Side-chain swaps in a minibinder against a bacterial DUF86 protein

A glycine set in a helix, flanked by hydrophobic side chains with charged ones farther out, marks the site studied here on a bacterial DUF86 domain-containing protein. All structures and binding effects described were predicted by computation, and none is an experimental observation.

Target sequence: MELTEKLKHLEENINILRQIKQSVTLDELKVNKRYEWEVRYGLLESIQVVIDIACKLSSQYNLGNPKNYKACVKLLQEHGYLSNTVAENVIGMVGLRNLLVHEYIEIDEEKLYHFLDRLDDFISFALEMKDHL

Starting binder, 92 residues: MDKELLKLIEEFNQIISDYVKAEDDEKKAVLEKMEAVSEKIIEVLEKLGKKPEDIRYLKSSFKEVFDNADSDDDEIHFLIWEARGALEKAAQ

Modelled complex:
């Protein structure tokens, strides 16, 4: 999948998550398992797309040999493809992704709901990546 | 935004950058600096009369970072990201 298509997919996912934040309350999320699944999977998929873009761009520009997802992001930061703030936030996204995969119960509905306040961080990543397409 | 708060937020953001760039043996010292600045931030937010529920969430977010200073690197970076977001909300 080309980088432009991945960016479009990310933006579409973020728009869906924004609609959920606008229409679903925390109380509704706590009592409706389908909303919880939508939010959990939507965040996980969106983070995976961010990671895919970061690692693909690092490889495409031959920036190094990253050993993990965080290293892909650090290479982009070091070579000026990501601002410090965006790179730092994306490193946090990698952390969340790993927790969602390995510690499902540790990330409860209230935490998931609060991360819907961070959707602009995904858009900031997309905007900075667009500058390099 | 209040000048004292703005200066502390800029300092906090610089410490996040320092943490991301730090070697493993430096990270504990960087988190100690972050904790000191976070305490000053809470004092200023309370003085400015910011929303108590936002301050309570921010305090909890800061506590999670510092209680998990020796935890897995993935967990600490996620918690720092959460705390930055909570700070942005509380400062509004």
């Amino acid at each position: 999948m080309e980088l432009t298509e991945k960016l479009k997919h990310l933006e579409e996912n973020i728009n869906i998550l924004r609609q959920i934040k606008q229409s679903v309350t925390l109380d509704e999320l706590k009592v409706n398992k389908r909303y919880e699944w939508e939010v959990r999977y939507g965040l996980l998929e969106s983070i995976q797309v961010v990671i895919d873009i970061a690692c693909k761009l690092s490889s495409q520009y031959n920036l190094g040999n990253p050993k993990n997802y965080k290293a892909c992001v650090k290479l982009l930061q070091e070579h000026g493809y990501l601002s410090n703030t965006v790179a730092e936030n994306v490193i946090g996204m990698v952390g969340l992704r790993n927790l969602l995969v390995h510690e499902y119960i540790e990330i409860d509905e209230e935490k998931l709901y609060h991360f819907l306040d961070r959707l602009d961080d995904f858009i900031s990543f997309a905007l900075e990546m667009k500058d390099h397409l | 935004m209040d000048k004292e708060l703005l200066k502390l937020i800029e300092e906090f953001n610089q410490i996040i950058s320092d943490y991301v760039k730090a070697e493993d043996d430096e990270k504990k010292a960087v988190l100690e600096k972050m904790e000191a600045v976070s305490e000053k931030i809470i004092e200023v937010l309370e003085k400015l009369g910011k929303k108590p529920e936002d301050i309570r969430y921010l305090k909890s977010s800061f506590k999670e970072v510092f209680d998990n200073a020796d935890s897995d690197d993935d967990e600490i970076h996620f918690l720092i990201w959460e705390a930055r977001g909570a700070l942005e909300k509380a400062a509004q």

The binder's fourth helix lay across the site, with Trp81 over that glycine, the target's Gly92. Each variant was made from, and compared with, the best design so far, called the parent sequence. Below, swapped residues belong to the binder and the residues they touch to the target.

The first variant was Glu43→Val/Asp72→Ser/Glu75→Leu. Glu43 in helix 2 and Asp72 in a loop had no persistent target contact, while Glu75 in helix 4 grazed Leu99. The modelled interface improved, and this became the parent sequence. Leu75 lightly touched Leu99 and Glu106, the other new residues stayed clear of the target, and the binder's Phe78 lost its packing against Gly95. Removing an acid near a leucine and a glutamate may have helped, but the swaps were not separated.

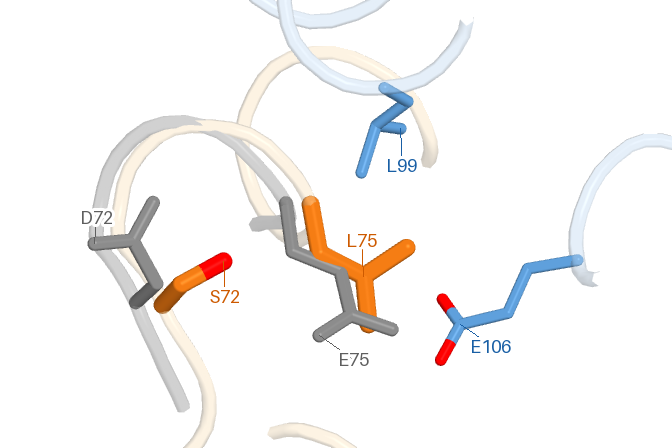
Glu75→Leu and Asp72→Ser with the target's Leu99 and Glu106, old side chains in gray, new ones in orange and target residues in blue. These views use one predicted model apiece and draw its polar contacts as dashes; only those that persist from model to model count as bonds in the text.

Ile55→Val shortened a helix 3 residue that made no lasting contact with the target. The prediction was essentially unchanged, and the parent sequence was kept. Valine did not engage the target either, which probably explains the tolerance.

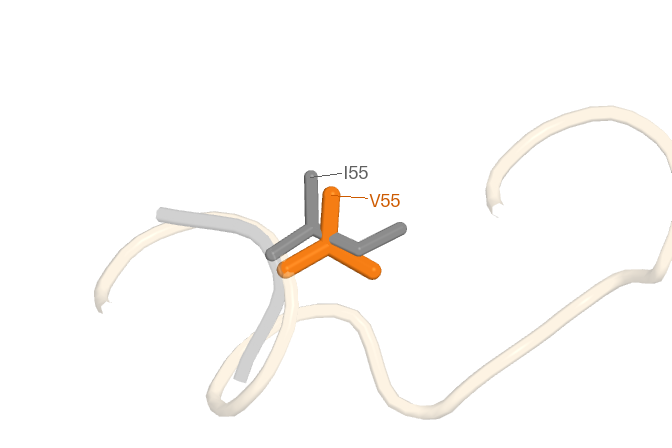
Ile55→Val, with no target residue near enough to be drawn.

Glu82→Leu replaced a helix 4 acid that formed a salt bridge with Lys111. This swap was predicted to impair binding and was dropped. Leucine packed against Lys111 and Phe115, but apparently did not make up for depriving the lysine's amino group of a polar partner.

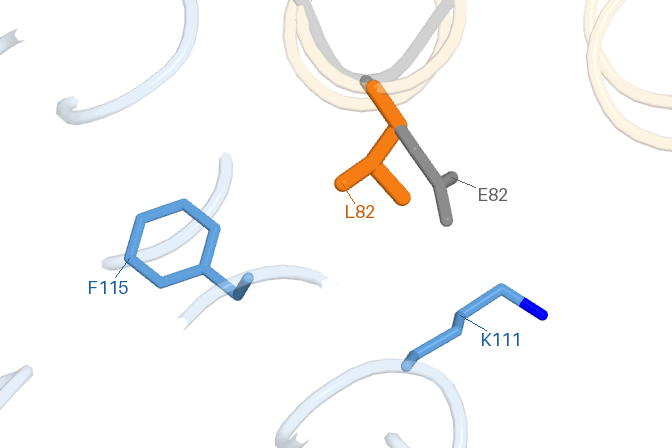
Glu82→Leu beside the target's Lys111 and Phe115.

Lys21→His/Phe78→Lys/Arg84→Glu altered helices 1 and 4. Lys21 had brushed Gln77, and Phe78 had rested against Leu96, Leu99, Ile107, Lys111 and Phe115. Arg84 had formed a salt bridge with the target's Glu88 and hydrogen bonds to Asn89 and the Thr85 backbone. The variant came out far behind in the prediction and was discarded. No reliable binding pose emerged. A charge in the hydrophobic patch and an acid facing a glutamate were both plausible causes.

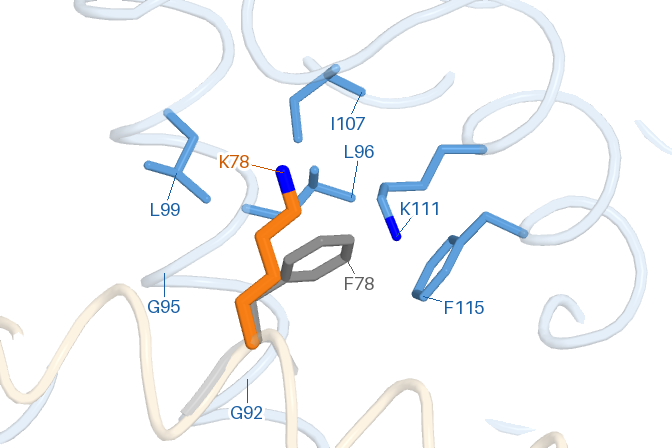
Phe78→Lys, laid onto the parent's pose, among the target's Leu96, Leu99, Ile107, Lys111 and Phe115.

In Tyr57→His/Asp74→Glu/Gly85→Ala, the original tyrosine in helix 3 had leaned on His114, and Gly85 in helix 4 had barely reached Arg118. Asp74 had paired with Lys70, packed against Gly95 and Asn98, and hydrogen-bonded to the latter. The modelled interface deteriorated, so the parent sequence stood. His57 only skimmed His114, and Glu74 kept the aspartate's contacts except the salt bridge. Those losses may have outweighed the packing of Ala85 against Arg118 and new contacts from the binder's Val20 to Lys74 and Ile91.

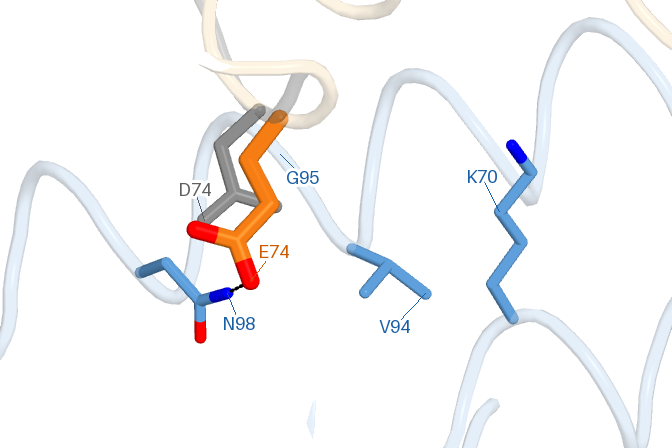
Asp74→Glu near the target's Lys70, Val94, Gly95 and Asn98.

Asp73→Trp exchanged a salt-bridge partner of Lys70, early in helix 4, for a large aromatic residue. It was expected to reduce affinity and was not adopted. The ring packed against Lys70, Ile91 and Val94, and the binder's Asp74 gained contact with Leu99. Charge pairing seemed to be worth more here than added hydrophobic surface.

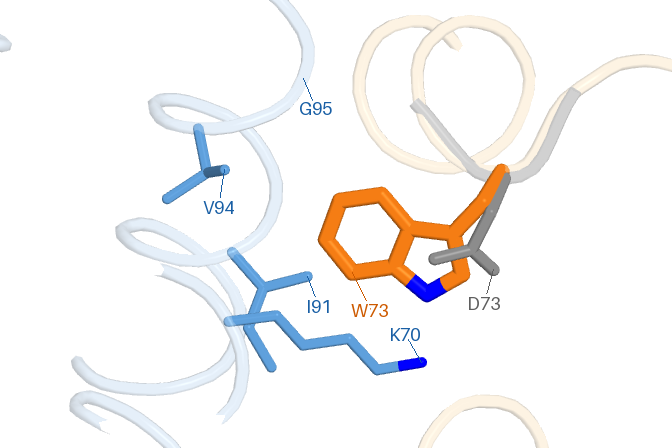
Asp73→Trp with the target's Lys70, Ile91, Val94 and Gly95.

Phe78→Met changed the residue lying against Leu96, Leu99, Ile107, Lys111 and Phe115. The variant was superior by the score and became the parent sequence. Methionine kept the hydrophobic partners and let go of Lys111. Nearby, the binder's Leu75 settled against Leu99 and its His77 gained a hydrogen bond to Lys70. A flexible, unbranched side chain probably fitted the patch better than a rigid ring, letting the helix seat more closely.

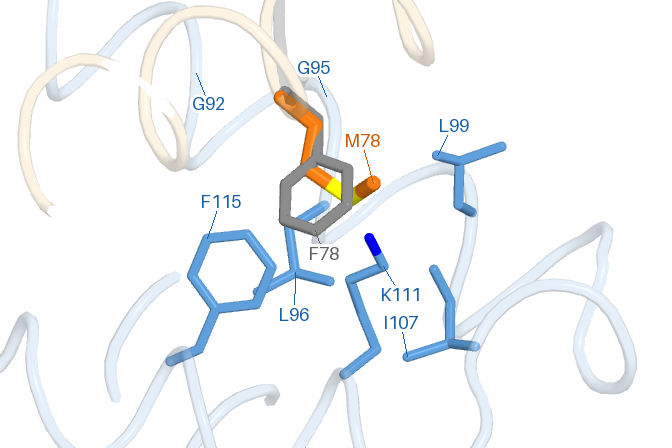
Phe78→Met among the target's Leu96, Leu99, Ile107, Lys111 and Phe115.

Trp81→Arg replaced a ring that covered Asn89, Gly92, Met93, Leu96, Phe115, Arg118 and Phe122 and donated a hydrogen bond to Asp121. The modelled interface deteriorated sharply, and the tryptophan was retained. Arginine formed a salt bridge with Asp121, but lost Leu96, Phe115 and Phe122 and brought its positive charge close to Arg118. The hollow beside the glycine appeared to need a broad, largely nonpolar ring.

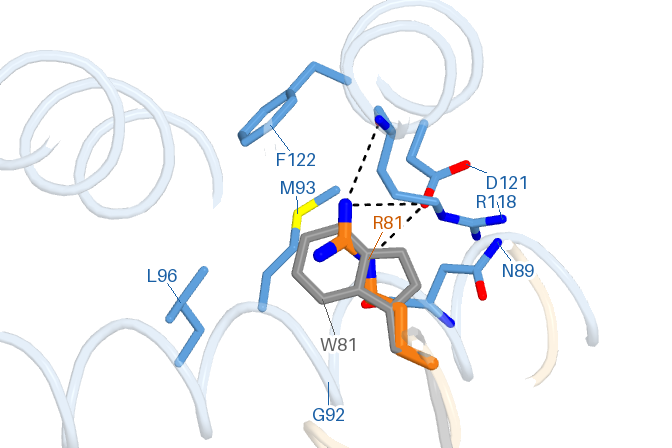
Trp81→Arg with the target's Asn89, Gly92, Met93, Leu96, Arg118, Asp121 and Phe122.

Met78→Ala/Glu82→Ala/Arg84→Phe changed the methionine on the hydrophobic patch, the acid touching Lys111 and Phe115, and the arginine that engaged the target's Thr85, Glu88 and Asn89. This variant was greatly inferior by the score and was set aside. Ala78 reached only Leu96, Ala82 only Phe115 and Phe84 only Thr85, while Lys70 traded the binder's Asp73 and His77 for its Asp74. Packing and salt bridges were lost together, so no single swap could be blamed.

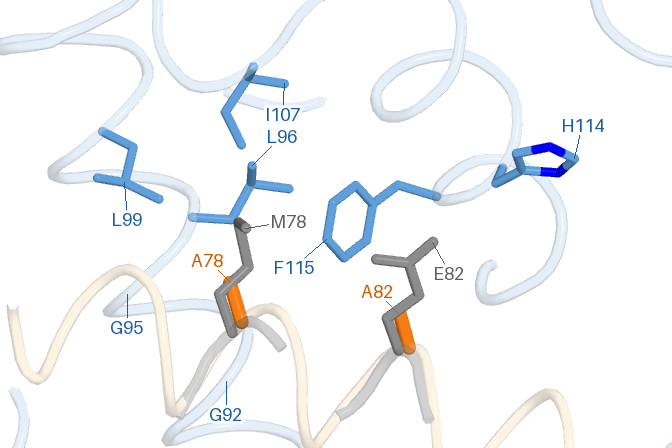
Met78→Ala and Glu82→Ala near the target's Leu96, Leu99, Ile107, His114 and Phe115.

His77→Asn/Leu79→Trp/Gly85→Glu lay wholly within helix 4. His77 had hydrogen-bonded to Lys70 and rested on Ile91, while Leu79 and Gly85 had just touched Lys111 and Arg118, respectively. The combination was predicted to impair binding severely and was rejected. Asn77 kept only Ile91, Trp79 packed against Ile107 and Lys111, and Glu85 formed a salt bridge with Arg118. However, the binder's Ser17, Glu64 and Asp74 lost their links to the target's Glu88, Lys111 and Gly95, respectively, suggesting that added bulk had shifted the fit.

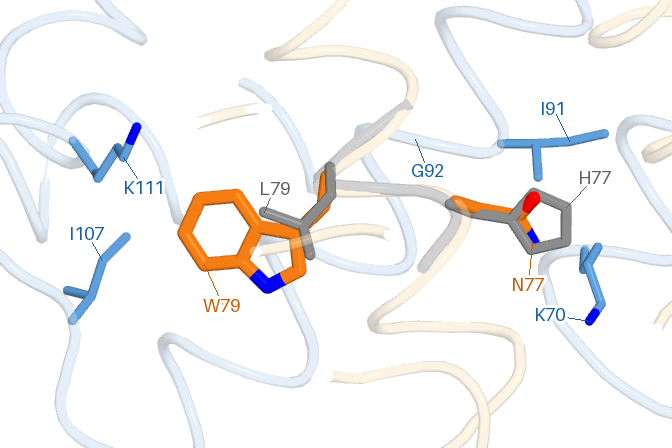
His77→Asn and Leu79→Trp with the target's Lys70, Ile91, Ile107 and Lys111.

Leu75→Ile altered the branching of a side chain resting on Leu99. The variant came out about level in the prediction, and leucine stayed. Isoleucine made the same contact, and the binder's Glu82 gained a hydrogen bond to His114. Either aliphatic shape seemed adequate here.

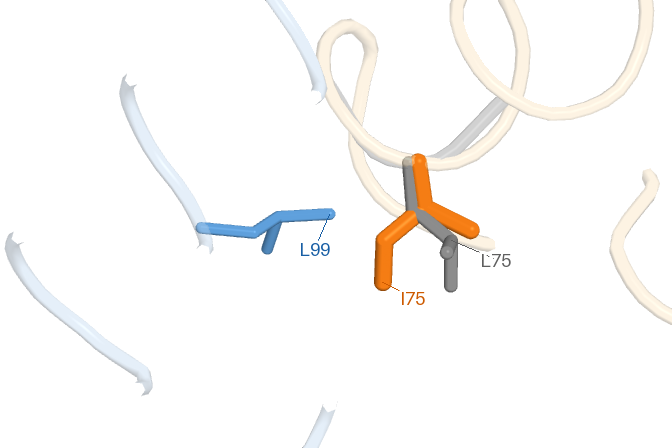
Leu75→Ile beside the target's Leu99.

Val20→Arg lengthened a helix 1 residue in faint contact with the target's Lys74, Glu88 and Ile91. Affinity was expected to fall, and the swap was not kept. Arginine gained a hydrogen bond to Gln77 and a salt bridge with the target's Glu88, and the binder's Asp74 paired with Lys70. Meanwhile, the binder's Ser17, His77 and Arg84 lost hydrogen bonds to the target's Glu88, Lys70 and Thr85, respectively. The new side chain may have disturbed a polar network that was already satisfied.

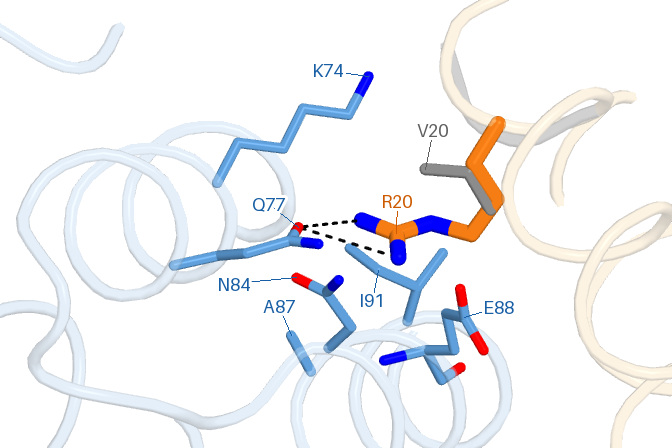
Val20→Arg near the target's Lys74, Gln77, Glu88 and Ile91.

Ile16→Thr/Asp73→Phe/Leu75→Glu replaced a helix 1 isoleucine lying against the target's Glu88, the acid paired with Lys70, and the leucine on Leu99. The variant was inferior by the score, leaving the parent sequence in place. Thr16 lost steady contact, Phe73 packed against Lys70 and Ile91 without a salt bridge, and Glu75 merely grazed Leu99. Any of these could have contributed, and a new salt bridge from the binder's Arg56 to Glu110 did not compensate.

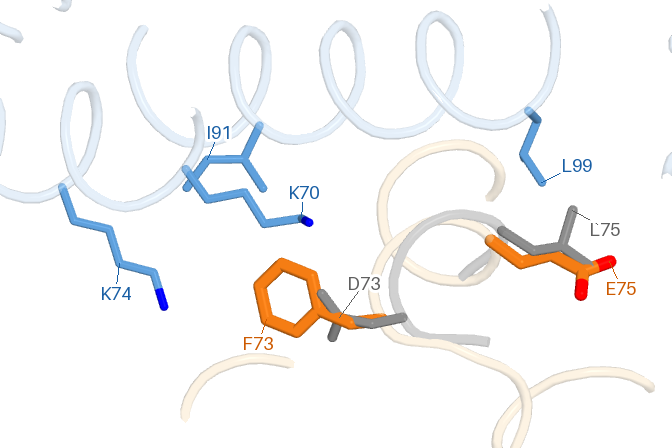
Asp73→Phe and Leu75→Glu with the target's Lys70, Lys74, Ile91 and Leu99.

Met78→Ile put a branched side chain where methionine had touched Leu96, Leu99, Ile107 and Phe115. It came out behind in the prediction and was dropped. Isoleucine picked up Gly95 but no longer reached Ile107. The binder's Leu75, His77 and Glu82 also lost contact with Leu99, Lys70 and Phe115, respectively. Shorter reach and bulk near the backbone probably spoiled the fit.

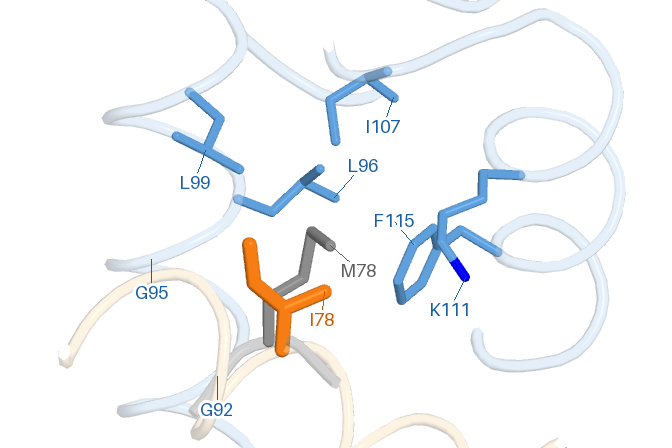
Met78→Ile among the target's Gly95, Leu96, Leu99, Ile107 and Phe115.

Gly85→Tyr added a ring where the binder had scarcely touched Arg118. The modelled interface deteriorated, and glycine was kept. Tyrosine packed against Asp117 and Arg118 and hydrogen-bonded to the aspartate. The binder's Glu82 gained a hydrogen bond to His114, while its His77 lost the one to Lys70. These contacts did not readily explain the decline.

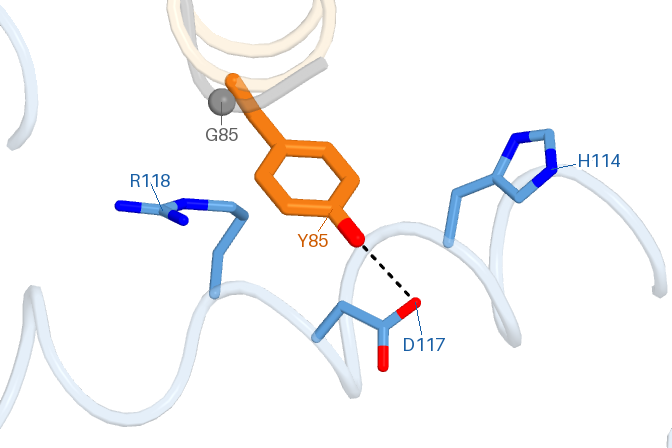
Gly85→Tyr beside the target's His114, Asp117 and Arg118.

Met78→Trp placed the largest aromatic side chain at the position facing Leu96, Leu99, Ile107 and Phe115. It was expected to reduce affinity greatly and was discarded. Tryptophan touched all those residues and Lys111 as well, while the binder's His77 lost its bond to Lys70. Its partners matched those of the earlier phenylalanine, so the likely problem was a ring too large to let the helix sit well.

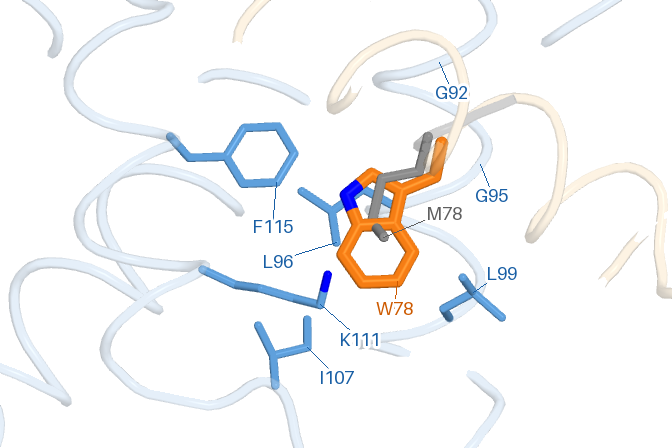
Met78→Trp among the target's Leu96, Leu99, Ile107, Lys111 and Phe115.

His77→Tyr enlarged the ring that lay on Ile91 and hydrogen-bonded to Lys70. Predicted binding hardly moved, and the parent sequence was retained. Tyrosine packed against both residues without the hydrogen bond, and the salt bridge to Lys70 passed from the binder's Asp73 to its Asp74. The histidine's bond thus appeared replaceable, at least while the lysine kept an acidic partner.

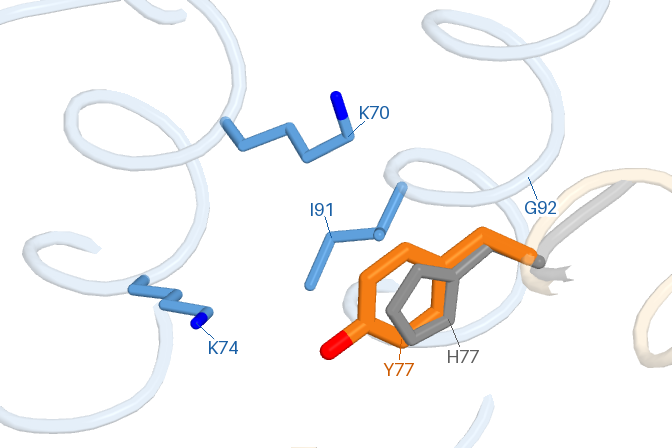
His77→Tyr with the target's Lys70, Lys74, Ile91 and Gly92.

Val20→Ile/Met78→Lys/Glu82→Ala changed the valine that brushed the target's Lys74, Glu88 and Ile91, the methionine on the hydrophobic patch, and the acid touching Lys111 and Phe115. The variant fell far behind in the prediction and was rejected. It could not be placed on the target with confidence. The earlier variant with lysine at 78 had behaved alike, pointing to a buried charge as a cause, although that swap was never tested alone.

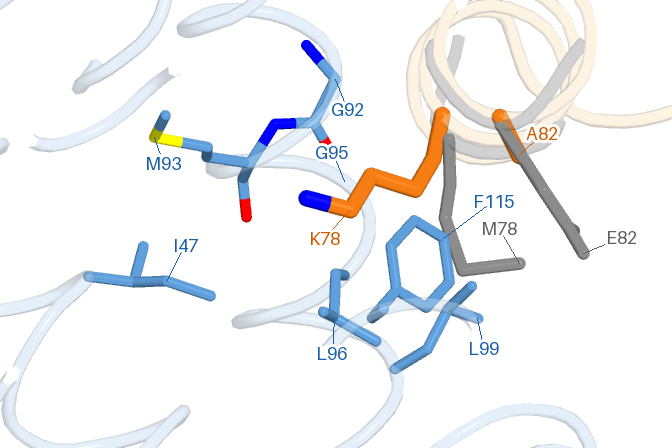
Met78→Lys and Glu82→Ala, laid onto the parent's pose, near the target's Met93, Leu96, Leu99 and Phe115.

Glu82→Gln removed the charge from the residue that paired with Lys111 and lay against Phe115. The variant was comparable by the score, and glutamate remained. Glutamine hydrogen-bonded to Lys111 and kept the Phe115 contact. Together with the leucine result, this suggested that the position needed a polar partner for the lysine but not necessarily a charged one.

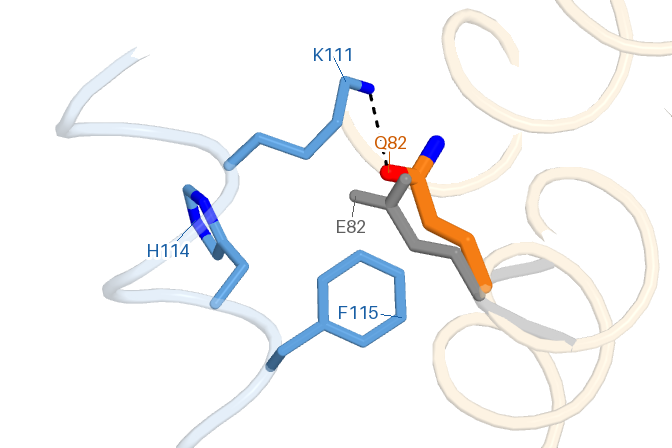
Glu82→Gln beside the target's Lys111, His114 and Phe115.

The best design overall carried Glu43→Val/Asp72→Ser/Glu75→Leu/Phe78→Met. It came out far ahead of the starting binder in the prediction, and its interface was modelled with confidence.

Final binder sequence: MDKELLKLIEEFNQIISDYVKAEDDEKKAVLEKMEAVSEKIIVVLEKLGKKPEDIRYLKSSFKEVFDNADSSDDLIHMLIWEARGALEKAAQ

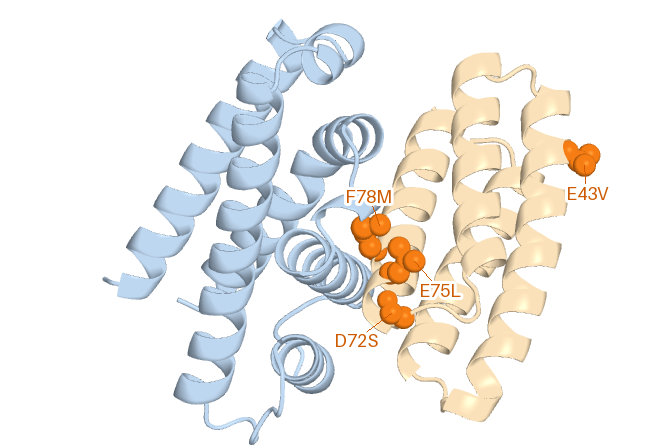
The whole final complex, with the target in pale blue, the binder in pale orange and side chains that differ from the start as orange spheres.

The predictions favored an interface built on two hydrophobic positions in the binder's fourth helix. Position 81 was best left as tryptophan, covering the target's Gly92, Met93, Leu96, Phe115 and Phe122 and bonding to Asp121. Position 78 called for a long, flexible, nonpolar side chain against Leu96, Leu99, Ile107 and Phe115, with methionine preferred to phenylalanine, isoleucine and especially tryptophan. Beside these, leucine or isoleucine suited position 75, and histidine or tyrosine suited 77.

Around that core, the predictions favored polar partners for the target's charges: an aspartate at binder position 73 for Lys70, and glutamate or glutamine at 82 for Lys111. Keeping the binder's Arg84 opposite the target's Glu88, its Asp74 against Asn98 and its Ile16 and Tyr57 was also supported, though only by combined swaps. The changes to avoid were positive charge at 81 and probably 78, hydrophobic replacements at 73 or 82, and large side chains at 20 or 85, where new contacts accompanied weaker predicted binding.